# Mutating a nanobody against a helical cytosolic protein

Target, a cytosolic protein: MSHHKHRRSIVNRLARIEGHVRSIKEMAQQDRDCGDLLIQIAAVRKALDNTGKLILRDHLEGCVVEAIRSGNQEKVLGDLKDALDKFIR

Starting nanobody: DVQLVESGGGLVQAGGSLGLSCAASGTIADFNEMGWYRQAPGKQREMVATSFSAGGTNYADSAKGRFTISRDNAKNTVYLQMNSLKPEDTAVYYCNYYQIGPSFEDYDYWGQGTQVTVSS

The site lay on the target's helices, spanning Ser9 to Met27 and Ile39 to Arg57. It combined basic residues (Arg13, Arg16, Arg22, Lys46, Lys53, Arg57) with polar ones and the nonpolar Ile39, Ala43 and Ala47. All structures and binding effects described here were inferred by computation, not observed in experiments.

The nanobody used all three binding loops (CDR1, CDR2 and CDR3) and its framework residue Tyr37. Residues are numbered sequentially along each chain, not by an antibody scheme. Each candidate was built from and compared with the best design so far, called the incumbent.

## E33R and Y98K

The binder's Glu33, in CDR1, formed a salt bridge with target Arg16, and its Tyr98, in CDR3, packed against the same arginine. The predicted verdict on E33R with Y98K was detrimental. No reliable binding arrangement emerged. Two positive charges beside Arg16 probably repelled it, although their effects were not separated.

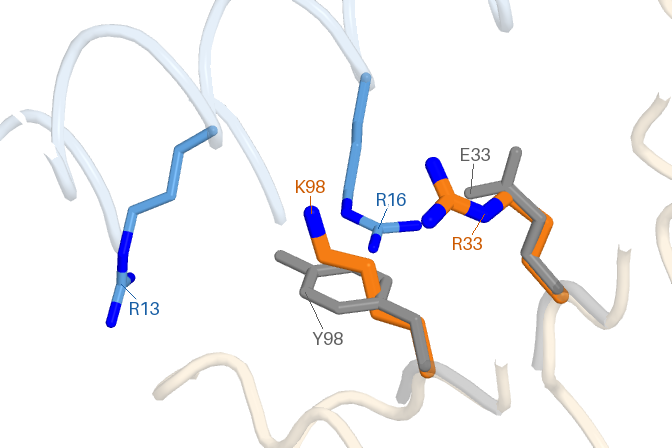
Y98K and E33R overlaid on the earlier pose near target Arg13 and Arg16, with old side chains gray, new ones orange and target residues blue. Here and below, any dashes link polar atoms that lie close in one sampled model; the discussion ignores those that don't recur across predictions.

## G101V and S103E

In CDR3, Gly101 hydrogen-bonded through its backbone to target Asn50, while Ser103 only grazed target Lys46, Asn50 and Lys53. Per the model, G101V with S103E probably boosted affinity, and this candidate became the incumbent.

Val101 packed on target Ala43, Lys46 and Ala47, while the binder's Ile100 shifted from that patch to target His20. Glu103 made a backbone hydrogen bond to target Arg13, and binder Ala54 and Gly55 gained backbone bonds to target Gln40. Valine plausibly suited the small nonpolar patch and glutamate the basic surroundings, but neither could be credited alone.

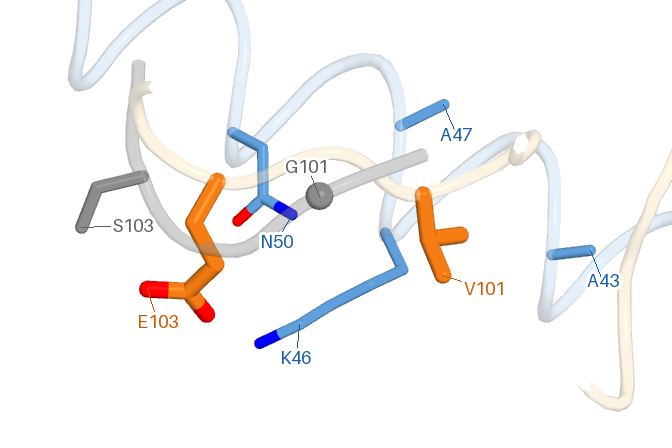
G101V and S103E near target Ala43, Lys46, Ala47 and Asn50, with the old binder laid onto the new pose.

## A54G and E103R

Ala54, in CDR2, and Glu103 made backbone hydrogen bonds to target Gln40 and Arg13, respectively. The variant with A54G and E103R seemed, in the prediction, to bind less strongly than the incumbent.

Arg103 kept its backbone bond, but Gly54 lost its own. Some contacts formed elsewhere, while binder Tyr37 lost its hydrogen bond to target Arg16. A more flexible CDR2 or added positive charge could have been responsible.

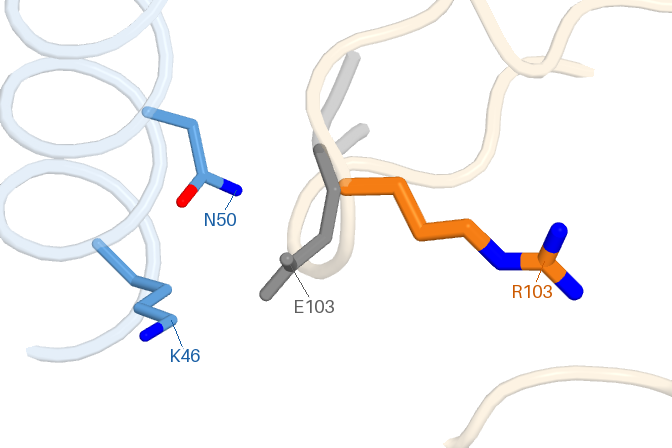
E103R with target Lys46 and Asn50.

## Y98W and D106R

Tyr98 lay against target Arg16, and Asp106, also in CDR3, made a hydrogen bond to target Ser9 and a salt bridge with Arg13. Carrying Y98W and D106R, the modelled complex appeared far less stable than the incumbent's. The binder could not be placed with confidence. Arginine probably turned an attraction into a repulsion, and the larger tryptophan may also have fitted poorly.

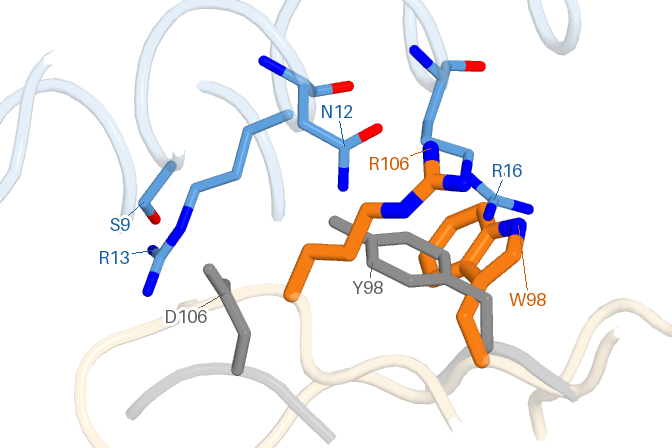
D106R and Y98W overlaid on the earlier pose beside target Ser9, Asn12, Arg13 and Arg16.

## D106E

This candidate lengthened Asp106, the partner of target Ser9 and Arg13, by one methylene group. D106E was predicted to be strongly detrimental, and it left no dependable pose. Since the charge was preserved, aspartate's shorter reach probably mattered for positioning the carboxylate.

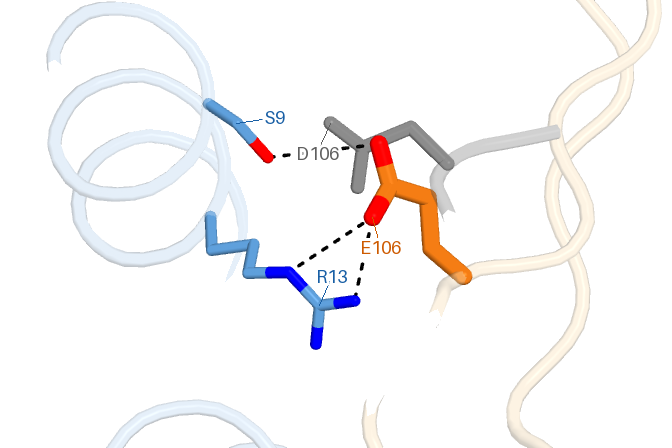
D106E with target Ser9 and Arg13.

## D106S

Here serine replaced the aspartate that linked the binder to target Ser9 and Arg13. According to the model, D106S probably lowered affinity sharply. Again the binding geometry was unresolved. Serine is short and can hydrogen-bond but cannot form a salt bridge, so the position appeared to need both the length and the charge of aspartate.

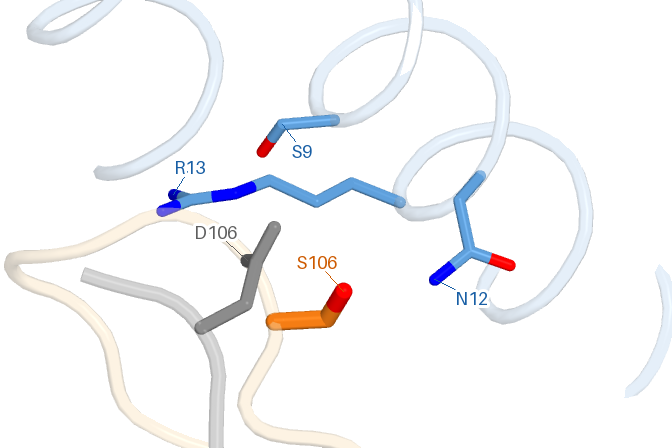
D106S overlaid on the earlier pose beside target Ser9, Asn12 and Arg13.

## Y98E and E103S

Y98E removed the ring resting on target Arg16, and E103S restored the original serine where the binder's backbone bonded to target Arg13. This variant was predicted to bind far less strongly than the incumbent. No convincing pose was found. An acid might seem a natural partner for arginine, but it may have been a poor substitute for aromatic packing; the reversion could also have contributed.

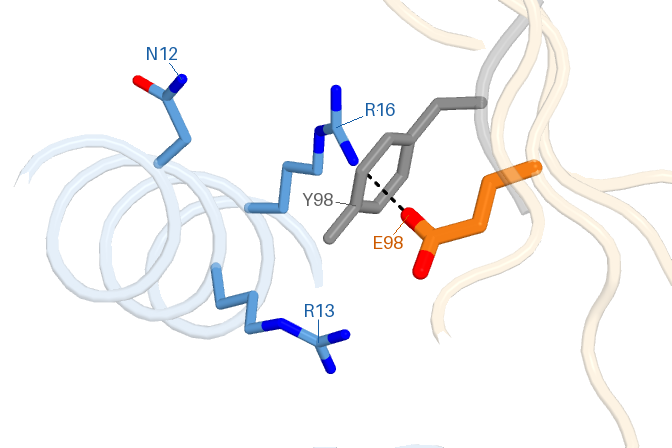
Y98E with target Asn12, Arg13 and Arg16.

## I100F and E103S

In CDR3, Ile100 packed on target His20, and Glu103 held its backbone bond to target Arg13. With I100F and E103S, the computed complex appeared less stable than the incumbent's.

Ser103 retained the bond. Phe100 packed on target Arg16 and Ala47 and made a backbone bond to Asn50, but the binder's Val101 came away from target Ala43, Lys46 and Ala47. The bulky ring may have displaced its neighbor, though the lost negative charge was another possible cause.

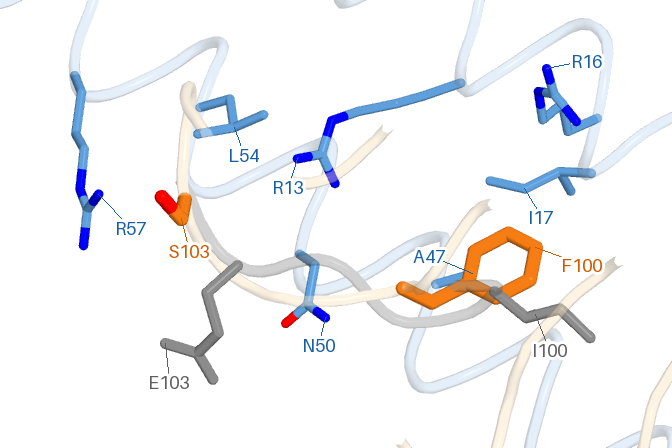
I100F and E103S among target Arg13, Arg16, Ile17, Ala47, Asn50, Leu54 and Arg57.

## N58D and I100L

Asn58, in CDR2, packed on target Gly19 and hydrogen-bonded to its backbone, while Ile100 rested on target His20. The model indicated that N58D with I100L probably raised affinity, and both mutations entered the incumbent.

Asp58 packed on target Arg22 and formed a salt bridge with it. Leu100 only brushed target His20 and Ala47, and binder Val101 lost its packing on Ala47. The new charge pair was the likelier source of the gain, although neither mutation was tested alone.

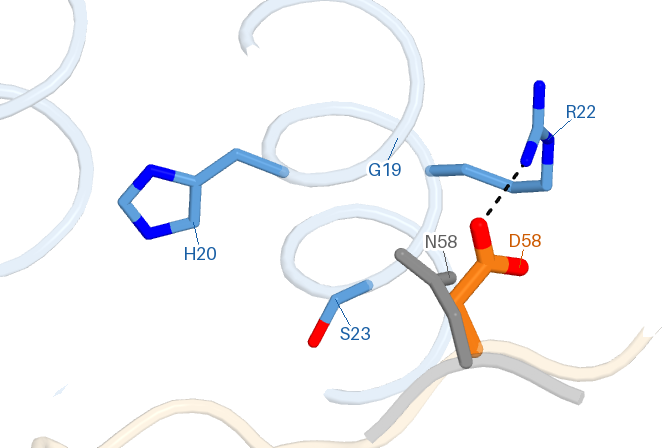
N58D with target Gly19, His20, Arg22 and Ser23.

## F52S and Y98D

Phe52, in CDR2, covered target Gly19, His20 and Ser23, and Tyr98 flanked target Arg16. F52S with Y98D gave a variant expected to bind much more weakly than the incumbent. It yielded no trustworthy pose. Replacing both rings with small polar groups probably removed too much packing surface.

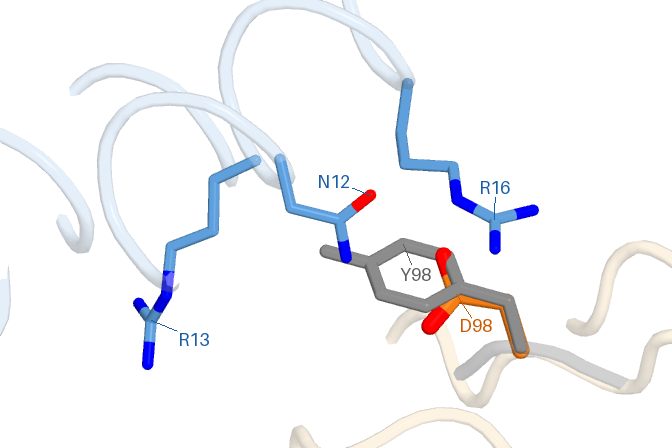
Y98D overlaid on the earlier pose beside target Asn12, Arg13 and Arg16.

## Y98P

This candidate changed only Tyr98, the binder's ring against target Arg16. Carrying Y98P, the predicted complex appeared far less stable than the incumbent's.

Pro98 still packed on Arg16, but distant contacts disappeared: binder Phe31 with target Ile39, binder Gly55 with target Gln40, and the packing of binder Asp58 on target Arg22. Losing the broad ring, or constraining the backbone at the base of CDR3, may have shifted the whole binder.

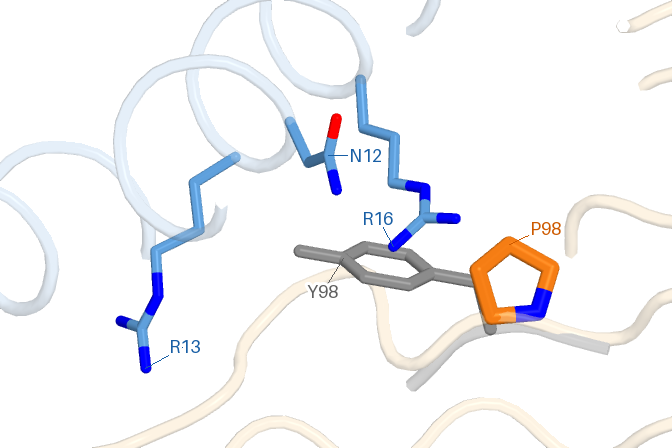
Y98P with target Asn12, Arg13 and Arg16.

## A54K

The binder's Ala54 met target Gln40 through a backbone hydrogen bond. The computed verdict on A54K was beneficial, and it became the incumbent. Lys54 kept the same bond and added no steady contact, so the contacts did not explain the gain. Evidently, positive charge was acceptable at this part of the interface.

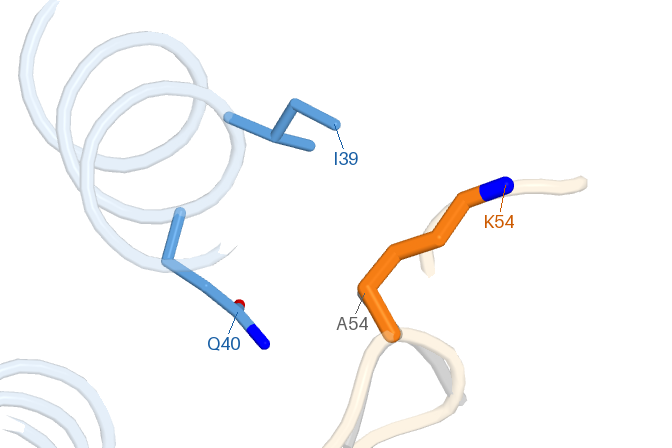
A54K with target Ile39 and Gln40.

## V101K and E103R

Val101 packed on target Ala43 and Lys46, and Glu103 bonded through its backbone to target Arg13. Per the model, V101K with E103R probably caused a large drop in affinity.

Lys101 exchanged that packing for a backbone bond to target Asn50, which Arg103 only grazed. Between them, binder Pro102 lost its hold on target Arg13 and Asn50, and some new packing elsewhere did not compensate. Added positive charge facing a basic surface probably unsettled the loop.

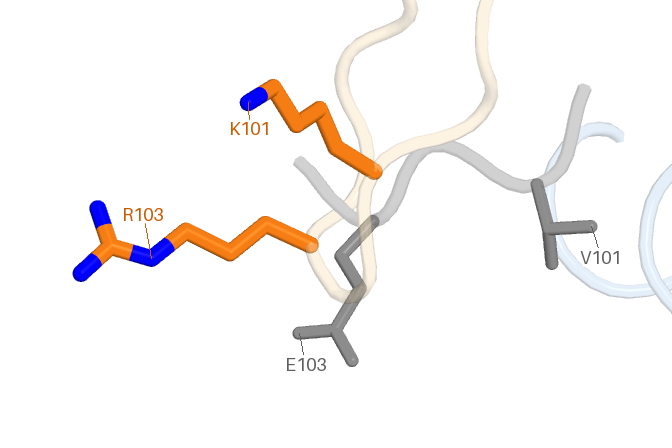
V101K and E103R, with the old binder laid onto the new pose and no target residue close enough to draw.

## D30E and F52Y

Asp30, in CDR1, had no steady contact with the target, whereas Phe52 packed on target His20 and Ser23. The variant with D30E and F52Y seemed, by computation, to bind about as strongly as the incumbent, which was retained.

Glu30 likewise made no lasting contact. Tyr52 preserved the packing and added hydrogen bonding to the backbone of target Gly19 and His20, and binder Lys54 gained packing on target Gln40. The new bonding may merely have repaid the cost of taking a hydroxyl out of water.

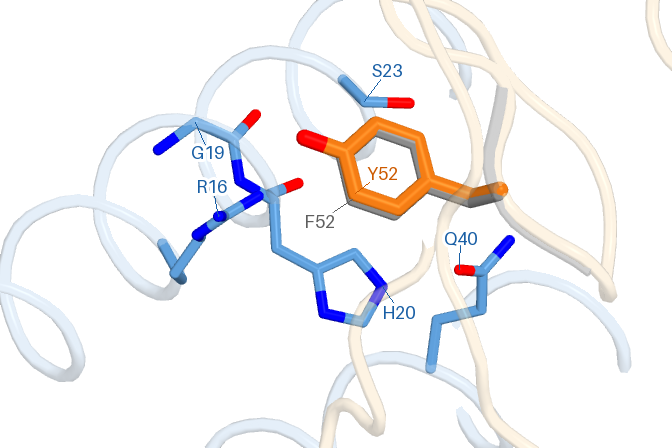
F52Y with target Arg16, Gly19, His20, Ser23 and Gln40.

## L100F and F104E

In CDR3, Leu100 lightly touched target His20 and Ala47. Phe104 packed on target Lys53, Leu54 and Arg57 and made a backbone bond to Arg13. With L100F and F104E, the modelled complex appeared much less stable than the incumbent's.

Glu104 made only glancing contacts despite the nearby arginines. Phe100 packed on target Arg13, Ile17 and Ala47, and binder Val101 lost its packing, as it had with the earlier Phe100. Both crowding at position 100 and loss of the ring at 104 were plausible causes.

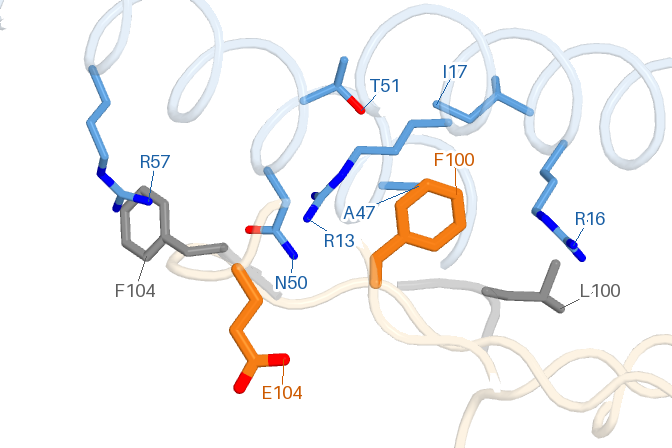
F104E and L100F among target Arg13, Arg16, Ile17, Ala47, Asn50, Thr51 and Arg57.

## F52Q and D106E

Phe52 lay on target His20 and Ser23, and Asp106 engaged target Ser9 and Arg13. F52Q with D106E was predicted to be severely detrimental. No pose could be assigned reliably. D106E alone had done the same in an earlier incumbent, so this candidate revealed little about glutamine at position 52.

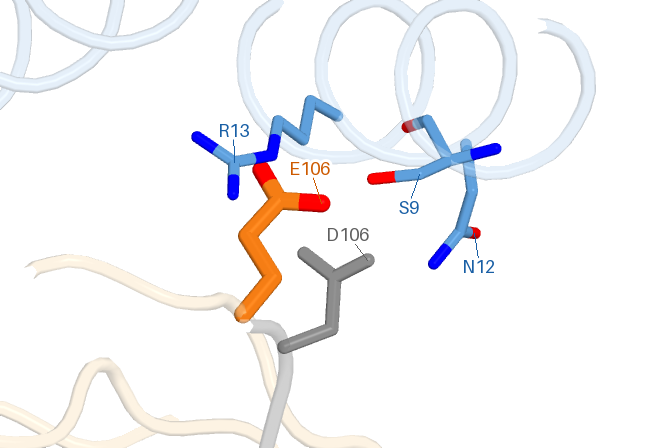
D106E overlaid on the earlier pose beside target Ser9, Asn12 and Arg13.

## The resulting design

The best design carried A54K, N58D, I100L, G101V and S103E. It was predicted to bind far better than the starting nanobody, with moderate confidence in the modelled interface.

Its sequence was: DVQLVESGGGLVQAGGSLGLSCAASGTIADFNEMGWYRQAPGKQREMVATSFSKGGTDYADSAKGRFTISRDNAKNTVYLQMNSLKPEDTAVYYCNYYQLVPEFEDYDYWGQGTQVTVSS

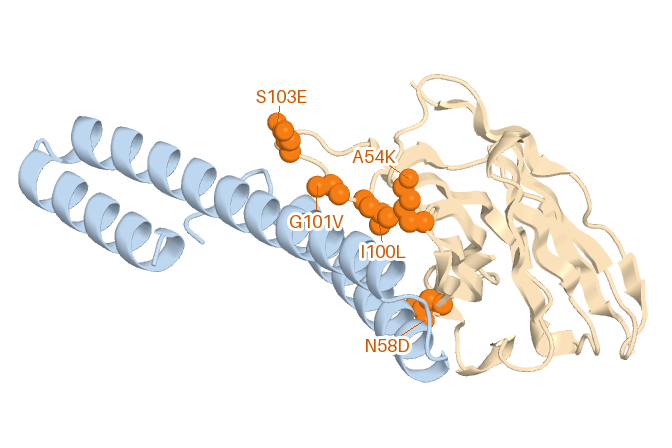
The whole final complex, with the target pale blue, the binder pale orange and side chains that differ from the start as orange spheres.

## What the target wanted from a binder

The predictions favored acidic partners for the target's arginines. The best-supported case was binder Asp106 against target Arg13, where neither glutamate nor serine sufficed. Binder Glu33 and Asp108 paired with target Arg16, and binder Asp58 with target Arg22.

They also favored aromatic packing: binder Tyr98 against target Arg16, phenylalanine or tyrosine at binder position 52 against target His20 and Ser23, and binder Phe104 against target Lys53, Leu54 and Arg57. In CDR3, the preferred combination was an aliphatic residue at 100, valine at 101 over target Ala43 and Lys46, and glutamate at 103. Lysine was favored over alanine at binder position 54, for reasons that remained unclear.

The changes to avoid in the binder were any departure from Asp106, proline at 98, phenylalanine at 100, acids in place of the interface rings, and positive charge at 33, 98, 101 or 103. Apart from the first two, these cautions rested on paired mutations and were correspondingly less certain.